# Tuning an antibody against a putative endonuclease

The starting design was an antibody Fv modelled against a mostly helical patch of a putative endonuclease from Hyphomicrobiales. Every structure and outcome here came from computation, not from an assay.

Target sequence: MNPGWLYIVTNKPQGVLYTGVTSDLEGRIWEHRNHVYRGFTDSYNCTRLVWYEDYGDITDAIQREKQLKHWKRVWKIRLIEEMNPEWKDLFETIMS

Starting design, numbered sequentially along each chain: VH: QVQLVQSGAEVKKPGSSVKVSCKASGGNFRTWTISWVRQAPGQGLEYLGWILVSKDAAKYNEKFKGRVTITADKSTSTAYMELSSLRSEDTAVYYCARLNLSTWEGPTLDYWGQGTMVTVSS VL: DVVMTQSPLSLPVTLGQPASISCRSSQSLQYGDGDAFLYWFQQRPGQSPRRLIYKASNRVSGVPDRFSGSGSGTDFTLKISRVEAEDVGVYYCMQSFEPPLTFGQGTKLEIK

Predicted structure:
């Protein structure tokens, strides 16, 4: 089994949302925070990790990402707020 | 097991208010979204609104012109729906239901309370 | 708001025969070839609604395989291949593509 993570980063509470999948959540969020990649998240400064879910098999994370891409923004906000009502940056929580 | 248990039937006069309770068990109520739906006799289902318990934030169907107030009490794991300025057209069974935000199945309503009959008559 | 229209509203069926219920939405319930945000509920006499089909075509765990859902975009169908006595009740479609959640009018299935 190759574990995976589905996550959402933003620039600010209720700001621009970016959904991603990775095999290494800590490493990927570090890359977002340090602007390693040019693109959407760099352009909008999406560096705050506000939601994530781990999967025992990354293929399940990929499948869920495809489904989540088609959610209206209001549903994504409610998903975030169920886990993280204050929109805190969760990066420190996942480090170790 | 997730369970939603509602308060008992009510008979009300036009112009008054009713407050229906929905007590949750079998999970972490603090992270739930509780929705309210009604069903007039012989009619279909009509959505009233919901509350995100963790944020204490409610949203409403605009149809009800601000007559609906939805709240939650985390200490008792109970959601409430209050409907004011009652009319005979508000006679219905009122249900609470949990919103399931799983991307596998949701967004949908997965667990329903047993319903509360509210009768509005002169 | 997304308007959901069911037909028929009353469906008398001979036991053991198939039944078909149509649900139409006022706008598409999906982006492109993505999942349709269309759900079917069954309400047996005297009971609360229960989940039957999610995302147009997927049976909820424990639902008999005689129930099937199909459709996409704005047109959806619930089928029961062979109606049994326990299937009596009212069937609702619901959309969650865009808040507020909206339901069809319901289809009352009866054994004739």
């Amino acid at each position: 089994m190759n574990p995976g993570w589905l996550y959402i980063v933003t620039n600010k509470p209720q700001g621009v949302l970016y959904t991603g999948v990775t095999s290494d959540l800590e490493g990927r969020i570090w890359e977002h925070r340090n602007h390693v990649y040019r693109g959407f998240t760099d352009s909008y400064n999406c560096t705050r990790l506000v939601w994530y879910e781990d999967y025992g098999d990354i293929t399940d994370a990929i499948q869920r990402e495809k489904q989540l891409k088609h959610w209206k923004r209001v549903w994504k906000i409610r998903l975030i707020e169920e886990m993280n009502p204050e929109w805190k940056d969760l990066f420190e929580t996942i480090m170790s | 097991q997730v369970q939603l248990v509602q308060s008992g039937a009510e008979v009300k006069k036009p112009g008054s208010s009713v407050k229906v309770s929905c007590k949750a068990s079998g999970g972490n109520f603090r992270t739930w979204t509780i929705s309210w739906v009604r069903q007039a006799p012989g009619q279909g289902l009509e959505y009233l609104g919901w509350i995100l318990v963790s944020k204490d934030a409610a949203k409403y169907n605009e149809k009800f012109k601000g007559r609906v107030t939805i709240t939650a009490d985390k200490s008792t794991s109970t959601a409430y729906m209050e409907l004011s300025s009652l009319r005979s057209e508000d006679t219905a069974v009122y249900y609470c239901a949990r919103l399931n935000l799983s991307t596998w199945e949701g967004p949908t309503l997965d667990y329903w309370g047993q319903g509360t009959m509210v009768t509005v008559s002169s | 708001d997304v308007v959901m229209t069911q037909s028929p509203l009353s469906l008398p069926v001979t036991l053991g025969q198939p039944a078909s219920i149509s649900c139409r939405s006022s706008q598409s319930l999906q982006y492109g070839d993505g999942d349709a945000f269309l759900y079917w509920f069954q309400q047996r006499p005297g009971q609360s609604p229960r989940r039957l089909i999610y995302k147009a075509s997927n049976r909820v765990s424990g639902v008999p395989d005689r129930f099937s859902g199909s459709g996409s975009g704005t047109d959806f169908t619930l089928k029961i291949s062979r109606v049994e006595a326990e299937d009596v009740g009212v069937y609702y479609c619901m959309q969650s593509f865009e808040p507020p959640l909206t339901f069809g009018q319901g289809t009352k299935l009866e054994i004739k």

The target's W75 sat at the centre, surrounded by heavy-chain L99, L101 and P107 and light-chain S96, P99 and L101. On one side, CDR-H2 met target R78, E81 and E82. Elsewhere, heavy-chain W104 lay against target D60, Q63 and R64, and CDR-L1 covered H70 through K72. Each mutant was made from the best design so far, called the template.

## 1. Heavy-chain L99->F/L101->F

Adding L99->F/L101->F was predicted to make binding far weaker. Both leucines had touched target W75, and L101 also reached W71, R78, L79 and E82. The mutant had no reliable pose, perhaps because one or both rings were too bulky.

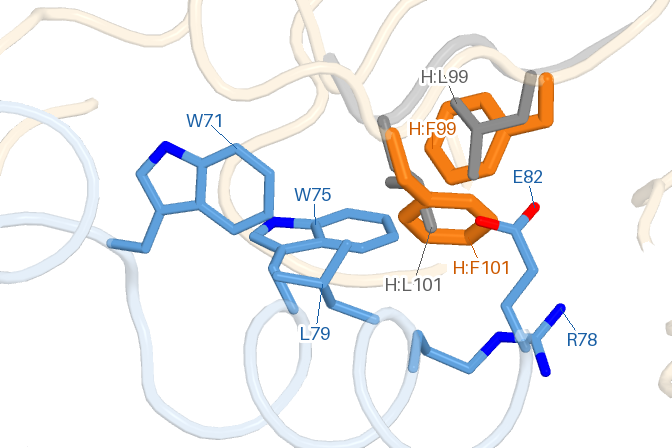
Heavy-chain L99->F/L101->F, with old side chains in gray, new ones in orange, and target W71, W75, R78, L79 and E82 in blue. In every panel, a dashed line is a polar contact in that particular model; some don't hold up in repeat predictions, and the text doesn't count them.

## 2. Light-chain P99->A

Set against the template, P99->A was about the same in predicted binding and was not kept. Alanine preserved proline's contacts with target V74 and W75, while heavy-chain L52 gained one with R78. A small nonpolar side chain seemed sufficient here.

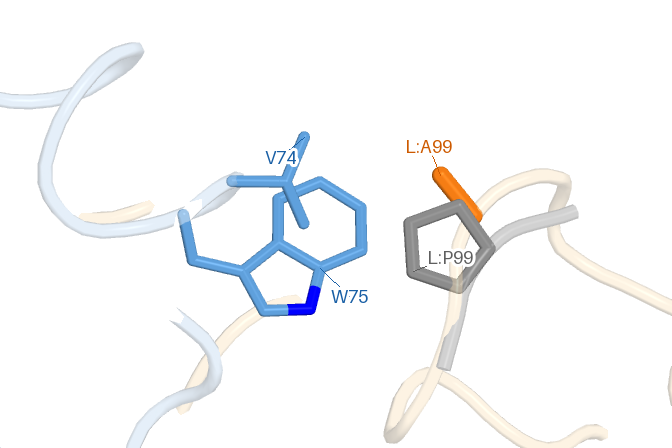
Light-chain P99->A beside target V74 and W75.

## 3. Heavy-chain P107->W

P107->W left the antibody a much weaker predicted binder. Proline had nestled against target W71 and W75, and the mutant could not be placed with confidence. There was probably no room for another tryptophan.

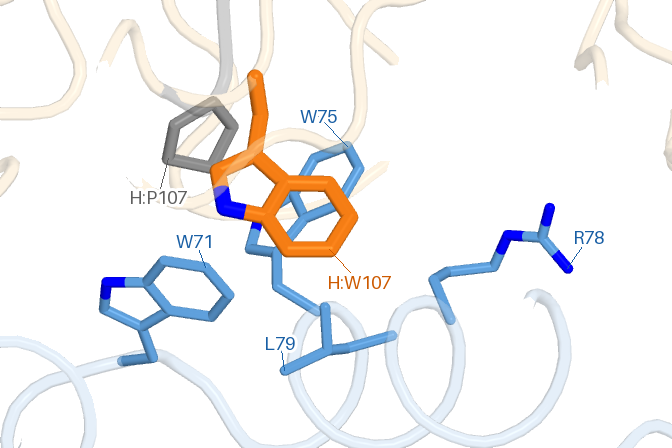
Heavy-chain P107->W with target W71, W75, R78 and L79.

## 4. Heavy-chain I51->E/S54->H

The computed effect of I51->E/S54->H on binding was a reduction. S54 had hydrogen-bonded to the backbone of target E81 and touched P85, whereas I51 had no steady target contact. The new contacts were uncertain, and either swap could have been responsible.

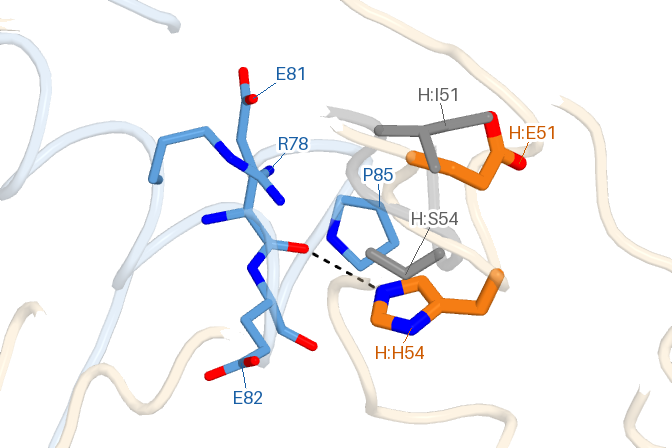
Heavy-chain I51->E/S54->H with target R78, E81, E82 and P85.

## 5. Heavy-chain K55->L

The K55->L mutant was expected to bind more weakly than the template. Lysine had rested against target E81 and formed a salt bridge with it. No dependable pose emerged, but losing that charge pairing was a likely cost.

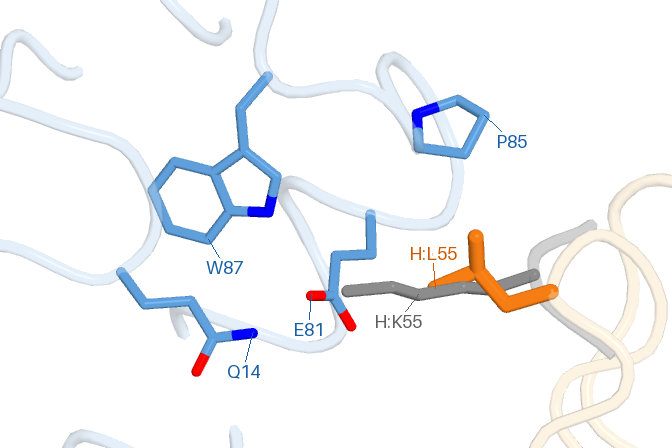
Heavy-chain K55->L with target Q14, E81, P85 and W87.

## 6. Heavy-chain L101->K

Built from the template, L101->K was by far the weaker predicted binder. Leucine had sat among target W71, W75, R78, L79 and E82. The lysine version found no convincing pose, suggesting that this largely greasy pocket tolerated a charge poorly.

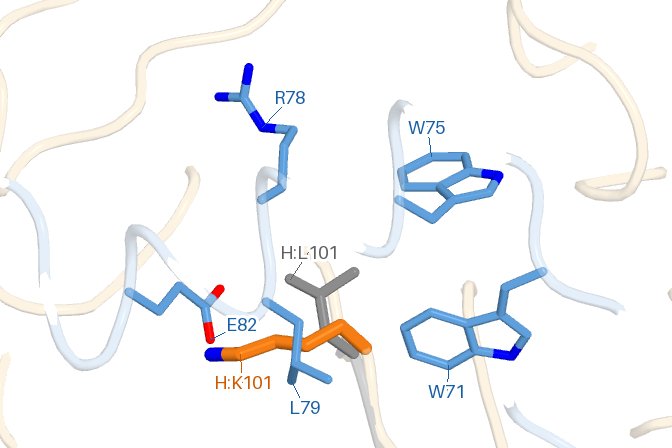
Heavy-chain L101->K laid onto the earlier design's pose, with target W71, W75, R78, L79 and E82.

## 7. Heavy-chain L99->Y

Introducing L99->Y was predicted to weaken binding greatly. Leucine had leaned on target W75, and tyrosine's position could not be trusted. As in mutant 1, an aromatic ring may have crowded the centre of the interface.

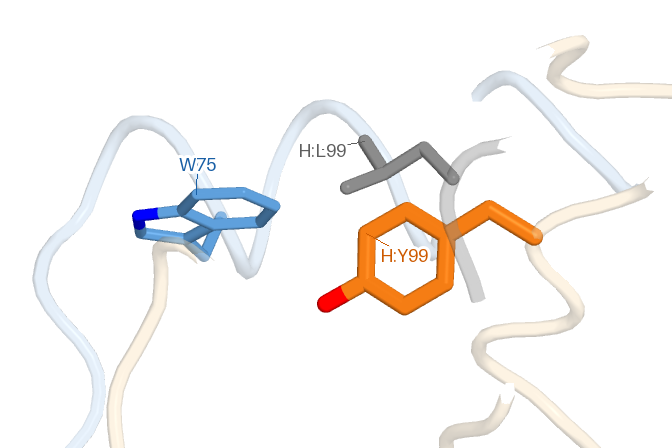
Heavy-chain L99->Y beside target W75.

## 8. Heavy-chain L52->W/S54->Y

Compared with the template, L52->W/S54->Y was far inferior in modelled binding. L52 had touched target E81 and E82, while S54 bonded to the E81 backbone. The mutant lacked a clear pose. Added bulk plausibly blocked this close approach, though neither swap was tested alone.

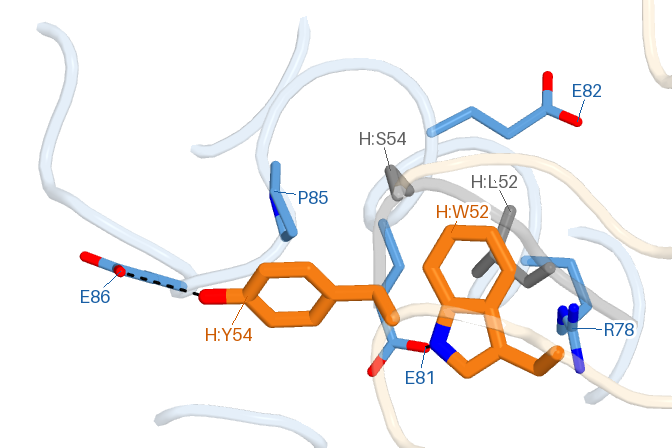
Heavy-chain L52->W/S54->Y with target R78, E81, E82, P85 and E86.

## 9. Heavy-chain P107->L

P107->L made the design a much weaker binder in the prediction. Proline's fit against target W71 and W75 gave way to an uncertain pose. Since leucine and tryptophan both fared badly, proline's compactness or its hold on the loop's shape probably mattered more than greasiness.

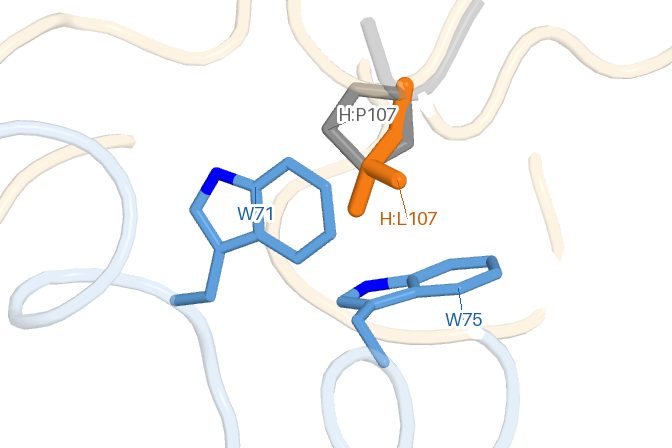
Heavy-chain P107->L beside target W71 and W75.

## 10. Light-chain F37->Y

The predicted effect of F37->Y on binding was roughly neutral, so the template stayed. Phenylalanine had touched target H70 and W71. Tyrosine kept the W71 contact and added a hydrogen bond there but lost H70, apparently an even trade.

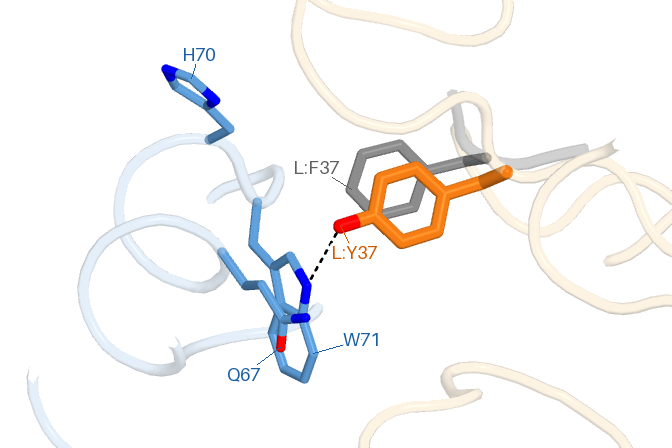
Light-chain F37->Y with target Q67, H70 and W71.

## 11. Heavy-chain A57->E

The A57->E mutant was expected to bind more tightly, and it became the template. Alanine had made no steady contact, whereas glutamate formed a salt bridge with target R78. Heavy-chain L52 also came to rest against R78. These gains seemed to outweigh placing a negative charge near target E81.

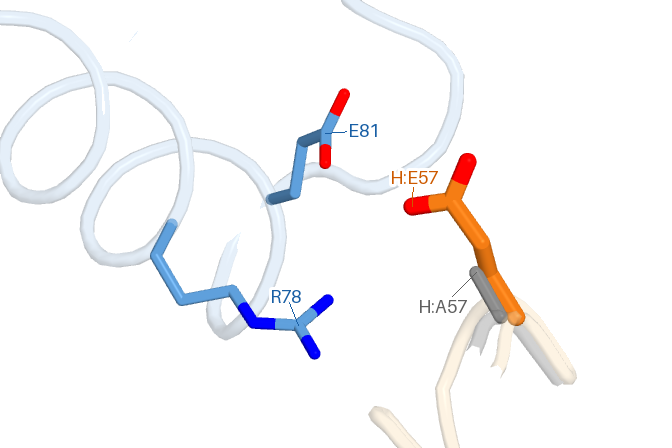
Heavy-chain A57->E beside target R78 and E81.

## 12. Heavy-chain L101->F/light-chain L101->M

Made from the new template, heavy-chain L101->F/light-chain L101->M was much the weaker predicted binder. Both leucines had touched target W75, and the heavy-chain one also met R78, L79 and E82. No reliable pose remained. The result echoed mutant 1, but neither mutant isolated the phenylalanine they shared.

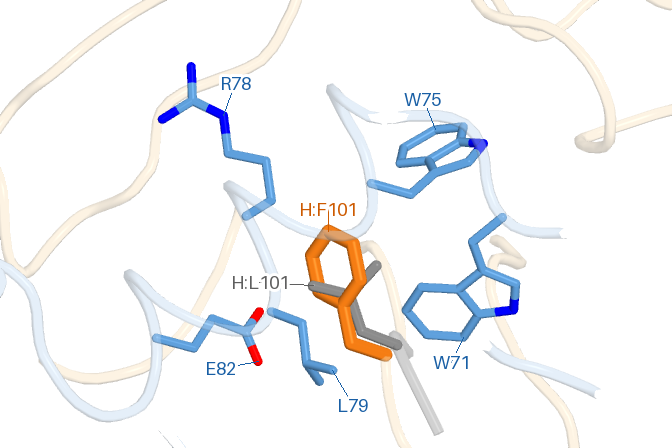
Heavy-chain L101->F with target W71, W75, R78, L79 and E82.

## 13. Heavy-chain L52->N

Adding L52->N was predicted to make binding weaker. Leucine had lain across target R78, E81 and E82. Asparagine kept R78 and hydrogen-bonded to E81, and new contacts with target P85 and R64 appeared elsewhere. However, heavy-chain E57 lost its salt bridge, and target W75 lost its contact with heavy-chain L101 and its hydrogen bond to the light-chain F97 backbone. The losses apparently counted for more.

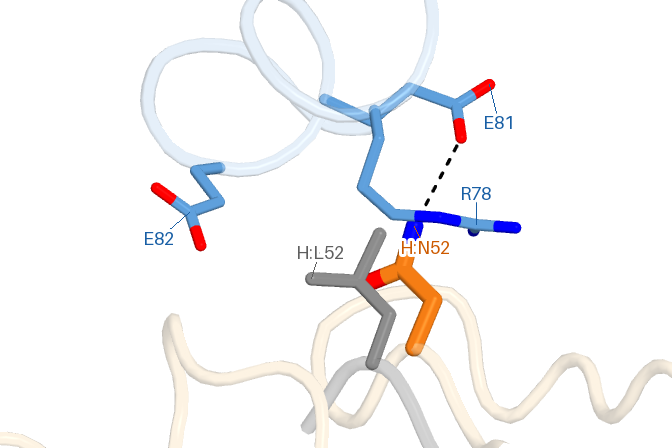
Heavy-chain L52->N with target R78, E81 and E82.

## 14. Heavy-chain T103->G

Against the template, T103->G was superior in computed binding and was carried forward. Threonine had touched target W71, while glycine instead hydrogen-bonded to R64 through its backbone. Its flexibility may have let the loop settle toward that arginine.

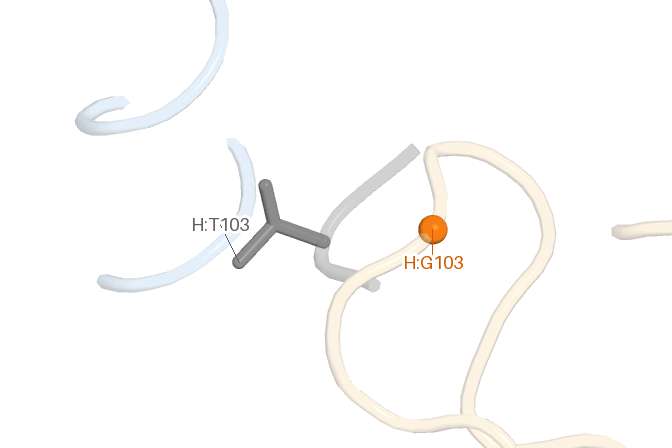
Heavy-chain T103->G, with the old binder laid onto the new pose and no target residue close enough to draw.

## 15. Heavy-chain T33->Y/L52->I

T33->Y/L52->I left a far weaker predicted binder. In the template, T33 only grazed target E82, and L52 spanned R78, E81 and E82. Tyrosine's size or isoleucine's branching could have interfered, but with paired swaps and no trustworthy pose, the cause stayed open.

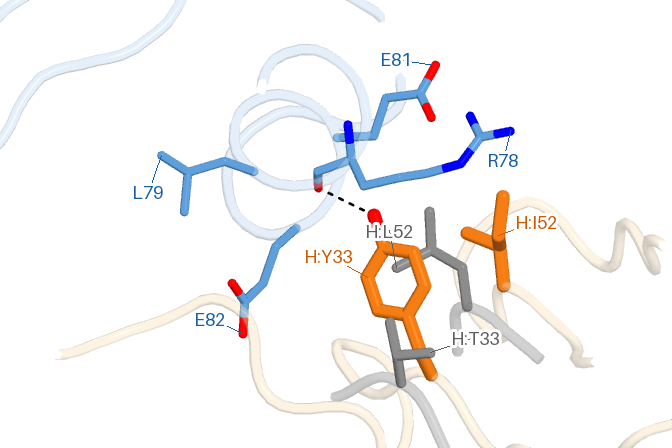
Heavy-chain T33->Y/L52->I with target R78, L79, E81 and E82.

## 16. Heavy-chain S102->R/light-chain Y31->E

The modelled effect of heavy-chain S102->R/light-chain Y31->E on binding was an improvement, and both swaps were kept. R102 lay against target L79, whereas S102 had made a backbone hydrogen bond to R64. E31 replaced tyrosine's contact with target H70 with a backbone hydrogen bond. Light-chain D33 also bonded to H70, while light-chain E98 lost a salt bridge with target K72. Neither swap could be credited alone.

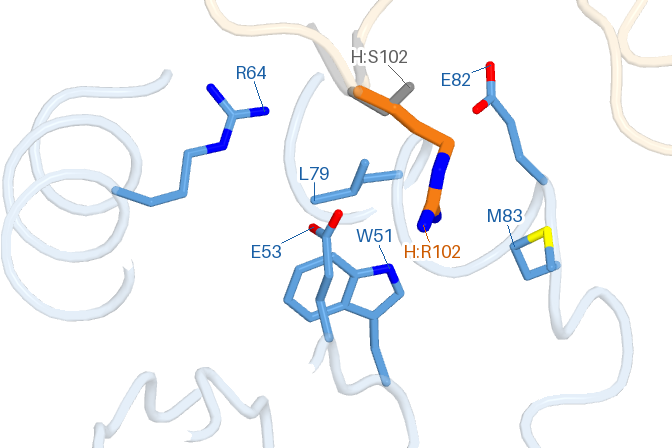
Heavy-chain S102->R with target W51, E53, R64, L79, E82 and M83.

## The final design and what the target wanted

The best design combined heavy-chain A57->E/S102->R/T103->G with light-chain Y31->E. Its predicted binding was far better than the start's, with moderate confidence in the interface.

Final design: VH: QVQLVQSGAEVKKPGSSVKVSCKASGGNFRTWTISWVRQAPGQGLEYLGWILVSKDEAKYNEKFKGRVTITADKSTSTAYMELSSLRSEDTAVYYCARLNLRGWEGPTLDYWGQGTMVTVSS VL: DVVMTQSPLSLPVTLGQPASISCRSSQSLQEGDGDAFLYWFQQRPGQSPRRLIYKASNRVSGVPDRFSGSGSGTDFTLKISRVEAEDVGVYYCMQSFEPPLTFGQGTKLEIK

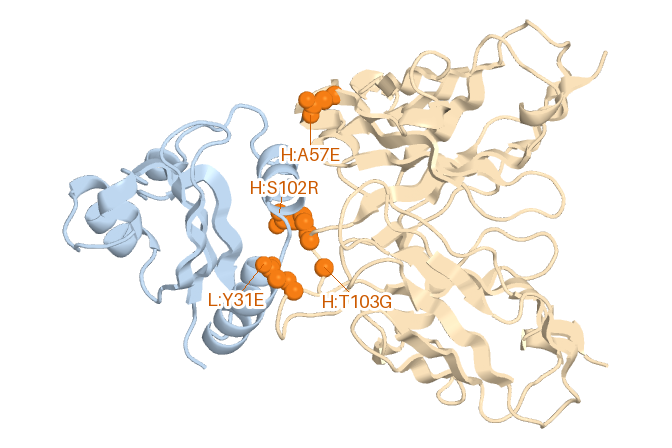
The final complex, with the target in pale blue, the binder in pale orange, and side chains that differ from the start as orange spheres.

The predictions favored a snug, nonpolar core around target W71 and W75, carried by leucine at heavy-chain 99 and 101 and proline at 107. The light chain had some latitude, accepting alanine at 99 and tyrosine at 37.

Along target R78, E81 and E82, they favored nonpolar heavy-chain L52, positive K55 and negative E57, with small, polar T33 and S54 supplying hydrogen bonds. E57's salt bridge was absent from the final model, so its role remained uncertain. Near target R64, they favored a flexible heavy-chain G103 beside the aromatic W104. Heavy-chain R102 at target L79 and light-chain E31 at H70 were supported only as a pair.

The predictions argued against aromatic bulk or charge in place of the core heavy-chain leucines, larger residues at heavy-chain 107, a polar replacement for L52, and removing K55's charge. Large rings at heavy-chain 33, 52 and 54 also looked unfavorable, though they appeared only in paired swaps.